Student: The target is a bacterial SecDF P1 head subdomain domain-containing protein.

Target sequence: MRIWPGQFNLYFAPALALALLCGCQTDKNKSAVAALRVHIEVTVPTATSQTVSILRSTPMLATILTEAILTEADIAGARIINAPGGFALQIQFNENAAWILEQYSAANPGKHFAIFGQWGEKLKDGRWLSAPLITRRIADGVLTFTPDASRDEMDNLVLGLNNVAQKIRKGQLKTFR

Starting binder: RRYIDFKEIFGDDANEYMREFLRLYREFRRNGGSLEELIRFARRRLSPRKFRLFLRQLEEVLR

Predicted structure:
């Protein structure tokens, strides 16, 4: 069946979309975003705390401050590293955030952080990833943990976190409060 | 290497007060914000003895 002359743009649109898809894979990687929130466990529930369930297979309850102590805006970089039994996430915080991480880790031995991540298109996917135990003061701004997620999910998270960090360094995003 | 001993200074409320203080600290560092706001935050919440301890530790951190 012949295409109407007024629908000539419809045939160009599929070809243009195909060319864009072939040329846009790198652009999709550069446009990926992600979020991360770090919360601190508290001993006694308050009006500013909430209880959450972490780890889907072996849930633990943690009572945490509702507001995050650190976010993705505080991250200088992220990567996946090899670890016994699979992989871990390694998060490097920037200088000011590293000092904040030091204060909370020094003040809260024996408690847990609680880490929430968001990834995927428009941040539609999200989950509590880990509740690492605070065993020592962290002075180097590095938080390492085994996430409750697949490798593919964390590849997307790390890509998005690094994109956000780069955009903040370039002044293309405002830092969050 | 230096840090503020928030547990000693603020006691059992340390995490909640630390969060608000560190928000003000970020504004101070990022934007050249007011050191006075940091000091006023602590003055409103601490006894005179704890406030003097806070100021000493803050001075060491900022040096």
């Amino acid at each position: 069946m012949r295409i109407w002359p007024g629908q000539f743009n419809l045939y160009f649109a599929p070809a243009l979309a195909l060319a864009l898809l072939c040329g846009c894979q790198t652009d999709k990687n550069k446009s990926a975003v992600a979020a991360l929130r770090v919360h601190i466990e508290v001993t006694v529930p308050t009006a500013t705390s909430q209880t959450v369930s972490i780890l889907r297979s072996t849930p633990m309850l943690a009572t945490i401050l509702t507001e995050a102590i650190l976010t993705e805006a505080d991250i200088a970089g992220a990567r996946i590293i090899n670890a016994p039994g699979g992989f871990a996430l390694q998060i490097q915080f920037n200088e000011n955030a590293a000092w904040i991480l030091e204060q909370y880790s020094a003040a809260n031995p024996g408690k847990h952080f609680a880490i929430f991540g968001q990834w995927g298109e428009k941040l539609k996917d999200g989950r509590w990833l880990s509740a690492p135990l605070i065993t020592r003061r962290i002075a180097d701004g590095v938080l390492t943990f085994t996430p409750d997620a697949s490798r593919d999910e964390m590849d997307n998270l790390v890509l998005g976190l690094n994109n956000v960090a780069q955009k903040i360094r370039k002044g293309q995003l405002k830092t969050f409060r | 290497r230096r840090y503020i001993d928030f547990k000693e200074i603020f006691g059992d409320d340390a995490n909640e007060y630390m969060r608000e203080f560190l928000r003000l600290y970020r504004e101070f560092r990022r934007n050249g914000g007011s050191l006075e706001e940091l000091i006023r935050f602590a003055r409103r919440r601490l006894s005179p003895r704890k406030f003097r301890l806070f100021l000493r530790q803050l001075e060491e951190v900022l040096r």

Tutor: Every structure and outcome we discuss is a prediction, not a measurement.

Student: What does Y25M+R29N do to the starting binder?

Tutor: It is predicted to bind worse, so the starting design remains our baseline. In the binder's second helix, Tyr25 rests against target Trp99 and Arg29 against target Asn96. The variant cannot be placed reliably on the target. Losing those contacts may be the cause, but neither swap can be singled out.

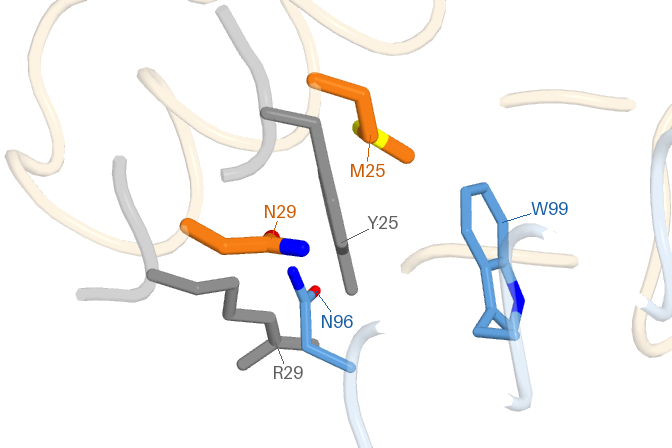
Y25M+R29N near target Asn96 and Trp99, with old side chains gray, new ones orange and target residues blue. In every panel, a dashed line is a polar contact in that particular model; the text follows the consensus of the predictions, so the two can differ.

Student: What about Y3L?

Tutor: Predicted binding is about the same, and the baseline stays. Tyr3, in the binder's opening loop, lies against target Ala106 and Arg137, whereas leucine meets target Glu102 and Gln103. It looks like an even trade.

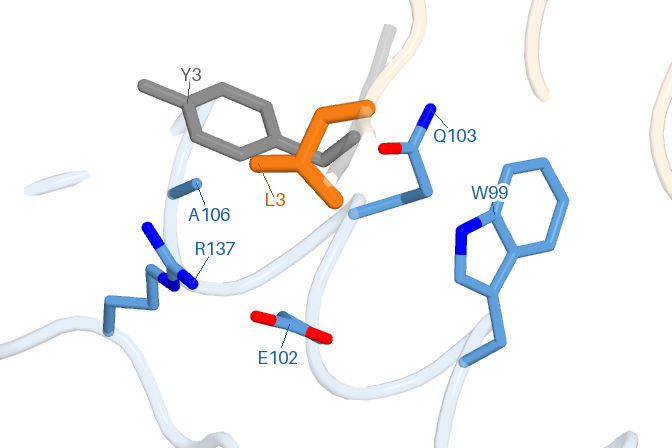
Y3L beside target Glu102, Gln103, Ala106 and Arg137.

Student: And R26Y?

Tutor: That is a predicted loss, so Arg26 stays. From the binder's second helix, it forms a salt bridge with target Asp74, hydrogen-bonds to the backbone of target Ile69 and touches target Ile100. The tyrosine variant has no dependable modelled position, perhaps because a neutral ring cannot replace the charge pairing.

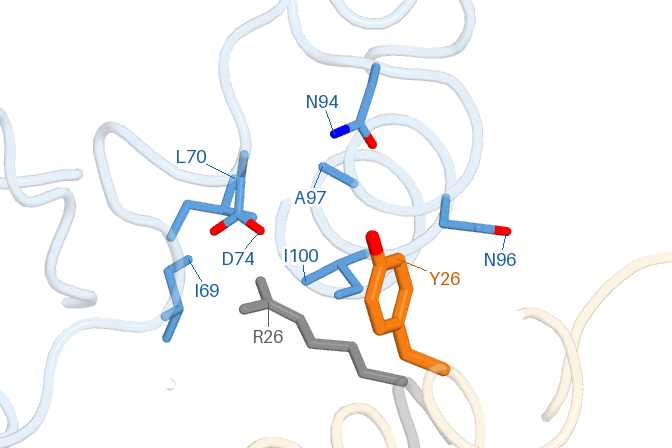
R26Y near target Ile69, Asp74 and Ile100.

Student: How does L22F fare?

Tutor: It is predicted to bind better and becomes the baseline. Binder Leu22, in the same helix, sits among target Trp99, Ile100 and Tyr104. Phenylalanine keeps these neighbours and also reaches target Gln103. The larger ring probably fills this aromatic, oily patch more fully, outweighing contacts lost elsewhere, such as binder Arg2's backbone hydrogen bond to target Trp99.

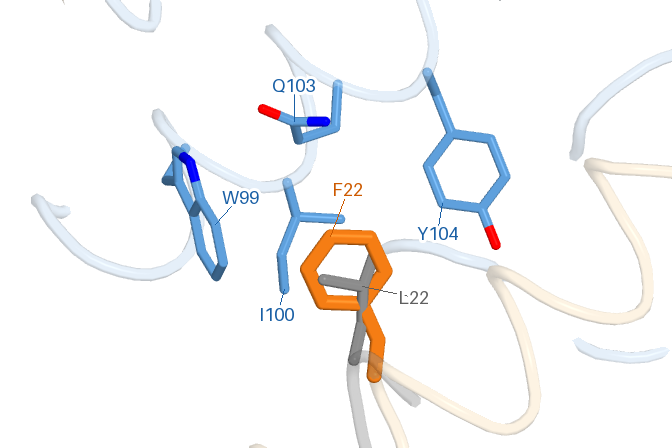
L22F among target Trp99, Ile100, Gln103 and Tyr104.

Student: What comes of N15I+R26K+V61I?

Tutor: A predicted loss, and none is kept. Asn15, in the binder's second helix, touches target Tyr104 and hydrogen-bonds to target Asn108; isoleucine meets target Val42 instead. Binder Lys26 preserves the salt bridge to target Asp74, and Ile61, in the fourth helix, leans on target Trp99 as valine does. Position 15 changes partners most, but this step cannot assign blame.

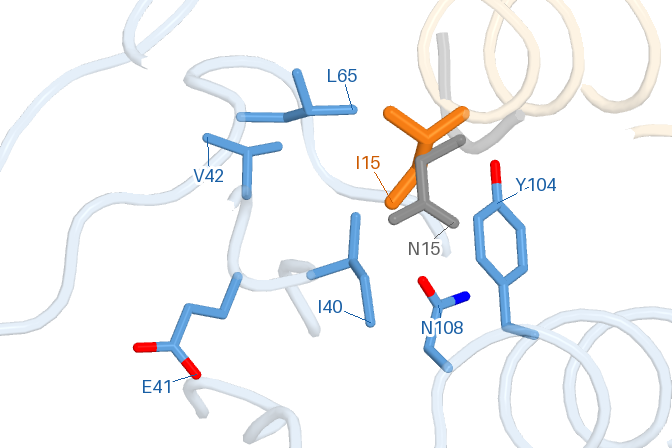
N15I near target Val42, Tyr104 and Asn108.

Student: And N15A+R23K?

Tutor: This pair gives a predicted gain, and both swaps enter the baseline. Binder Ala15 settles against target Ile40, giving up asparagine's contacts with target Tyr104 and Asn108. Position 23, along the same helix, has no lasting contact before or after. Elsewhere, binder Lys7 reaches target Ala107, and binder Arg2 and Asp12 gain backbone hydrogen bonds to target Trp99 and Lys111, respectively. A smaller residue 15 may let the binder seat differently, though this step alone cannot separate the swaps.

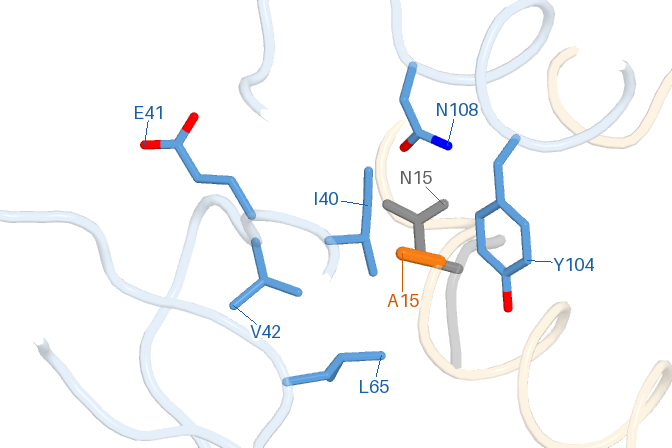
N15A near target Ile40, Tyr104 and Asn108.

Student: What happens with M18L?

Tutor: It is predicted to bind far worse, so methionine stays. Met18, in the binder's second helix, spans target Gln103, Tyr104 and Ala107. Leucine no longer reaches that alanine, and binder Asp12 loses its bond to target Lys111. Both side chains are hydrophobic, so methionine's longer, flexible, unbranched shape probably matters.

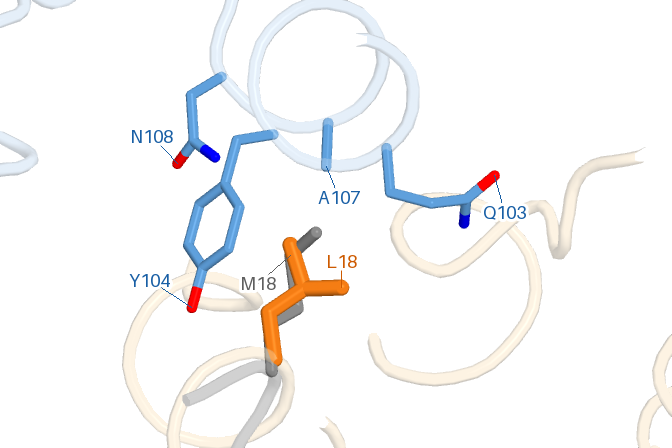
M18L beside target Gln103, Tyr104 and Ala107.

Student: How about R30V?

Tutor: The prediction is essentially unchanged, and the swap is not kept. Neither side chain at this second-helix position holds a steady contact with the target. Binder Lys7 lets go of target Ala107, and binder Arg29 of target Asn96, apparently at little cost.

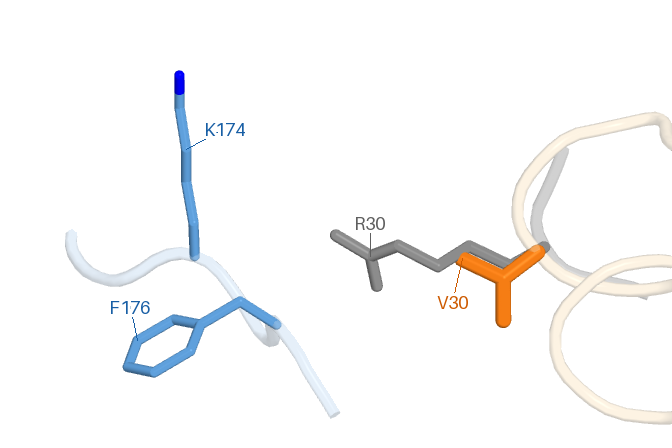
R30V with target Lys174 and Phe176.

Student: What does I4Y do?

Tutor: It brings a large predicted loss and is dropped. Ile4, in the binder's opening loop, makes a backbone hydrogen bond to target Gln103. Tyrosine has the same backbone, but its bulk might disturb the loop. That is a guess, because the variant's placement is too uncertain to read contacts from.

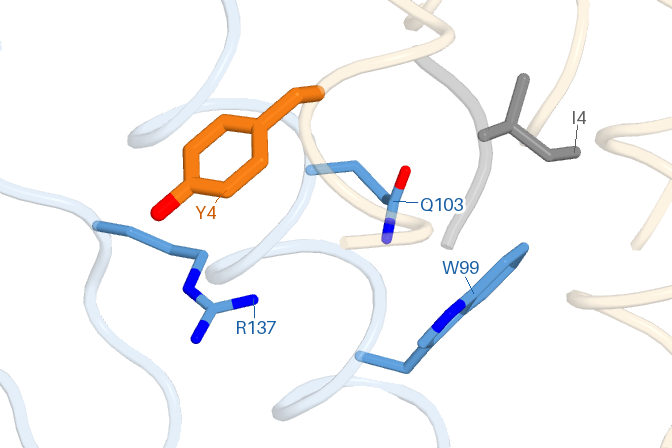
I4Y, overlaid on the earlier design's pose, near target Trp99, Gln103 and Arg137.

Student: And R19V+F22T+R26S?

Tutor: Together they are predicted to bind far worse, and the baseline stands. All shorten side chains on the binder's second helix. Val19 still touches target Glu67 but lacks arginine's salt bridge to it and its contact with target Leu65. Thr22 retains only target Ile100 from phenylalanine's patch. Ser26 hydrogen-bonds to target Asn96 instead of pairing with target Asp74. A new salt bridge from binder Arg2 to target Glu102 seems insufficient to compensate, though each swap's share is unknown.

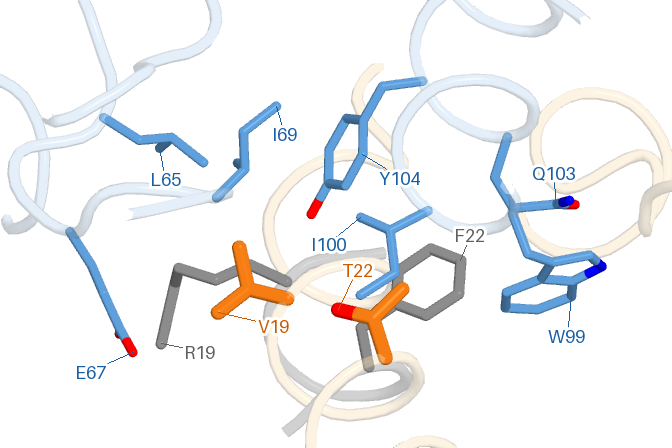
R19V+F22T near target Leu65, Glu67, Trp99, Ile100 and Tyr104.

Student: What about R19H alone?

Tutor: That is a predicted gain, and His19 joins the baseline. Like arginine, it lies against target Leu65 and Glu67 and makes a backbone hydrogen bond to target Tyr104, but the salt bridge to Glu67 becomes a hydrogen bond. A compact polar ring may fit better here, and a salt bridge appears unnecessary.

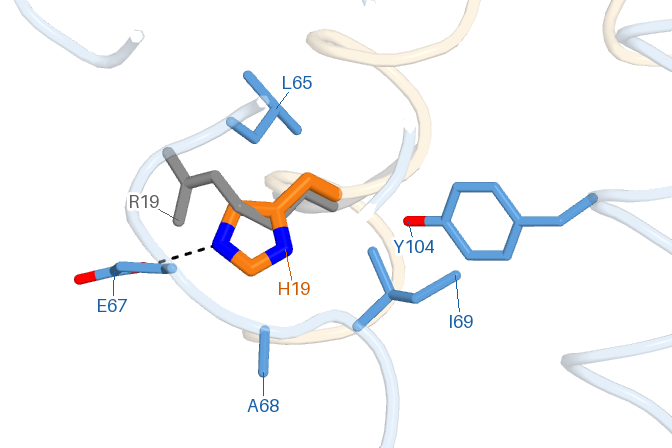
R19H beside target Leu65, Glu67 and Tyr104.

Student: What does A15N do on this baseline?

Tutor: It is predicted to bind worse, so alanine stays. Asparagine keeps target Ile40, touches target Tyr104 and hydrogen-bonds to target Asn108 and the backbone of target Glu41. However, binder Lys7, Asp12 and Arg29 lose their respective links to target Ala107, Lys111 and Asn96. This step isolates position 15, and suggests that extra local bonds can come at the expense of the wider fit.

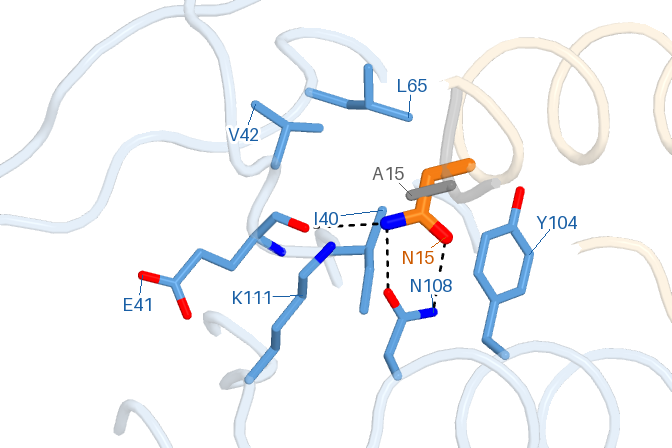
A15N near target Ile40, Glu41, Tyr104 and Asn108.

Student: And Y3L, in this setting?

Tutor: Now it is predicted to bind better, and it is carried forward. Binder Tyr3 here rests only on target Gln103, while leucine contacts target Glu102 as well. In the starting design, tyrosine has contacts with target Ala106 and Arg137 to give up, which may explain why the same swap is neutral there.

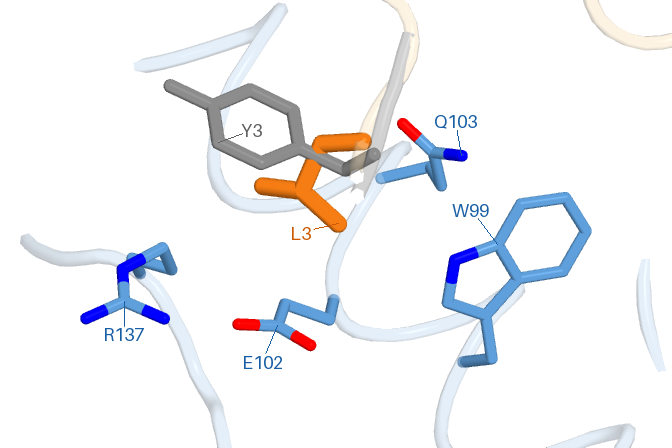
Y3L beside target Glu102 and Gln103.

Student: How does R1L+F22Y+R30E turn out?

Tutor: As a large predicted loss, so all are discarded. Arg1, at the binder's tip, lies against target Trp99, which leucine only grazes, and binder Glu30 merely brushes target Asn96. Binder Tyr22 keeps phenylalanine's partners and adds a hydrogen bond to target Gln103, yet binder Phe6 and Lys7 slip off target Gln103 and Ala107. Burying a hydroxyl may be costly, as may removing the arginines; this step cannot tell which.

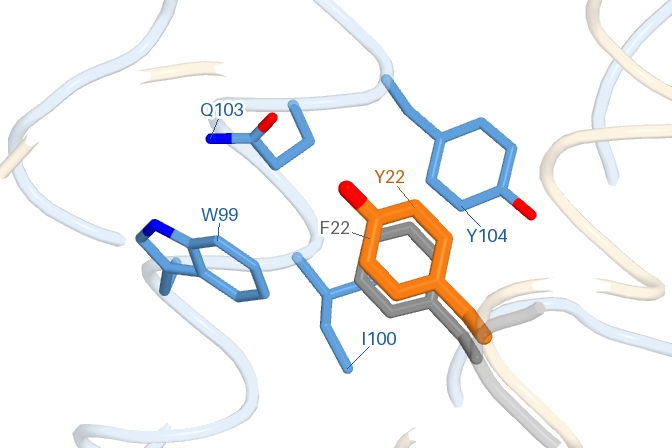
F22Y among target Trp99, Ile100, Gln103 and Tyr104.

Student: What about R2K+A42G+S47K?

Tutor: The set yields a predicted gain and becomes the baseline. Binder Lys2 makes the same backbone hydrogen bond to target Trp99 as arginine. Position 42, in the third helix, and position 47, in a loop, have no stable target contact either way. The contacts do not explain this result.

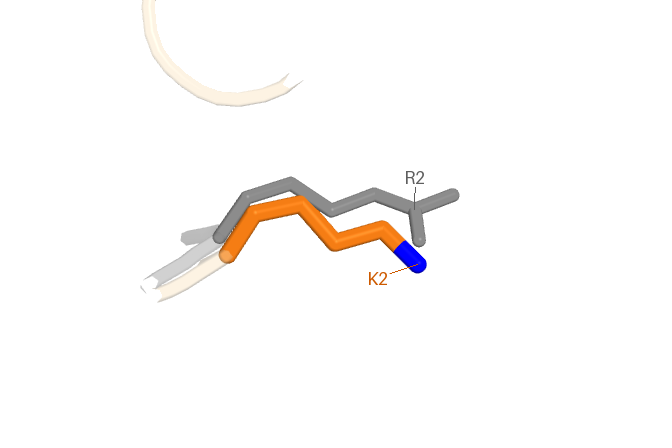
R2K, with no target residue close enough to be drawn.

Student: And K7R?

Tutor: Predicted binding stays about level, so lysine remains. Lys7, in the binder's first helix, touches target Ala107. Arginine keeps that contact and the positive charge, and also reaches target Pro109, with no evident benefit.

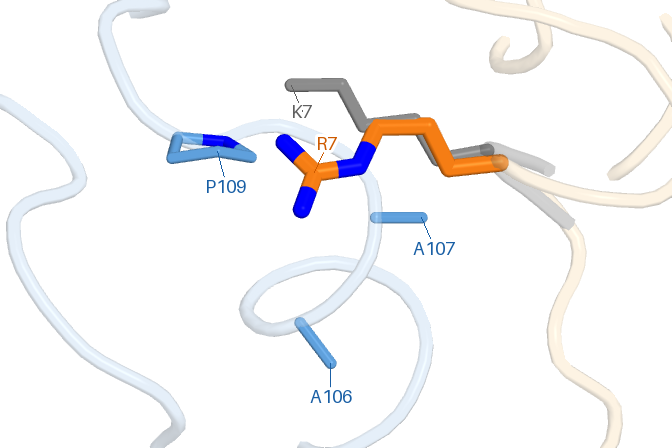
K7R near target Ala106, Ala107 and Pro109.

Student: What does F6L+D13E do?

Tutor: It is predicted to bind far worse and is not kept. Asp13, in a binder loop, hydrogen-bonds to target Thr43, whereas the longer glutamate finds no steady partner. In the first helix, Leu6 sits against target Gln103, which phenylalanine only skims, but binder Ile4 loses its backbone bond to that same residue. Either lost bond could matter, even though both swaps look conservative.

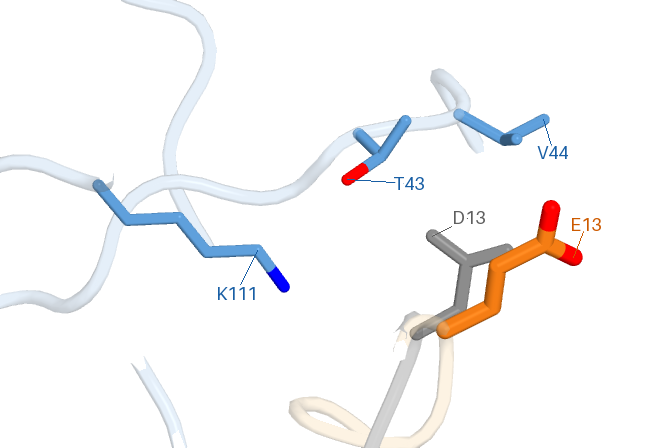
D13E near target Thr43, Val44 and Lys111.

Student: Which design is best overall?

Tutor: The current baseline, carrying R2K+L22F+Y3L+N15A+R19H+R23K+A42G+S47K. It is predicted to bind far better than the start, and its interface is modelled with confidence.

Final binder: RKLIDFKEIFGDDAAEYMHEFFKLYREFRRNGGSLEELIRFGRRRLKPRKFRLFLRQLEEVLR

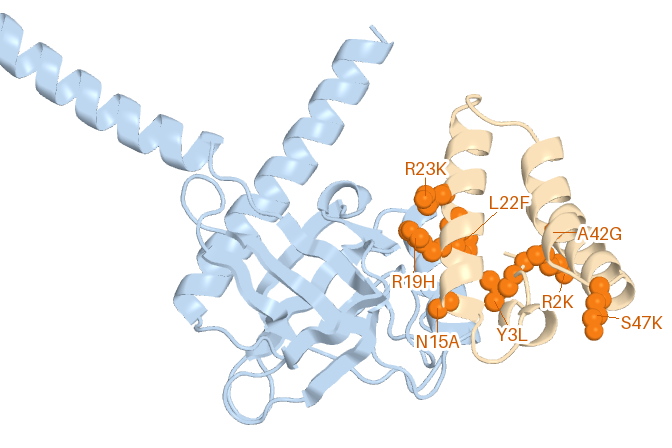
The whole final complex, with the target pale blue, the binder pale orange and side chains that differ from the start as orange spheres.

Student: So what does this target want from a binder?

Tutor: The predictions favor a helix that covers the target's Trp99, Ile100, Gln103 and Tyr104, with phenylalanine at binder position 22 and flexible methionine at 18. Alongside, they favor small alanine at 15 against target Ile40, histidine at 19 bonding to target Glu67, and a positive side chain at 26 facing target Asp74. In the final model, binder Lys23 also pairs with target Glu67, and binder Arg1, Tyr25 and Val61 gather around target Trp99, though no step isolates their contributions.

The binder's opening loop adds backbone hydrogen bonds from positions 2 and 4 to target Trp99 and Gln103, with leucine favored at 3 in the later setting, while binder Asp13 reaches target Thr43.

The predictions argue against tyrosine at binder positions 4 or 26, leucine at 18 and asparagine at 15. They also disfavor shrinking 19, 22 and 26 together, and the combinations Y25M+R29N, N15I+R26K+V61I, R1L+F22Y+R30E and F6L+D13E. An added hydrogen bond is no assurance of a predicted gain when contacts elsewhere are lost.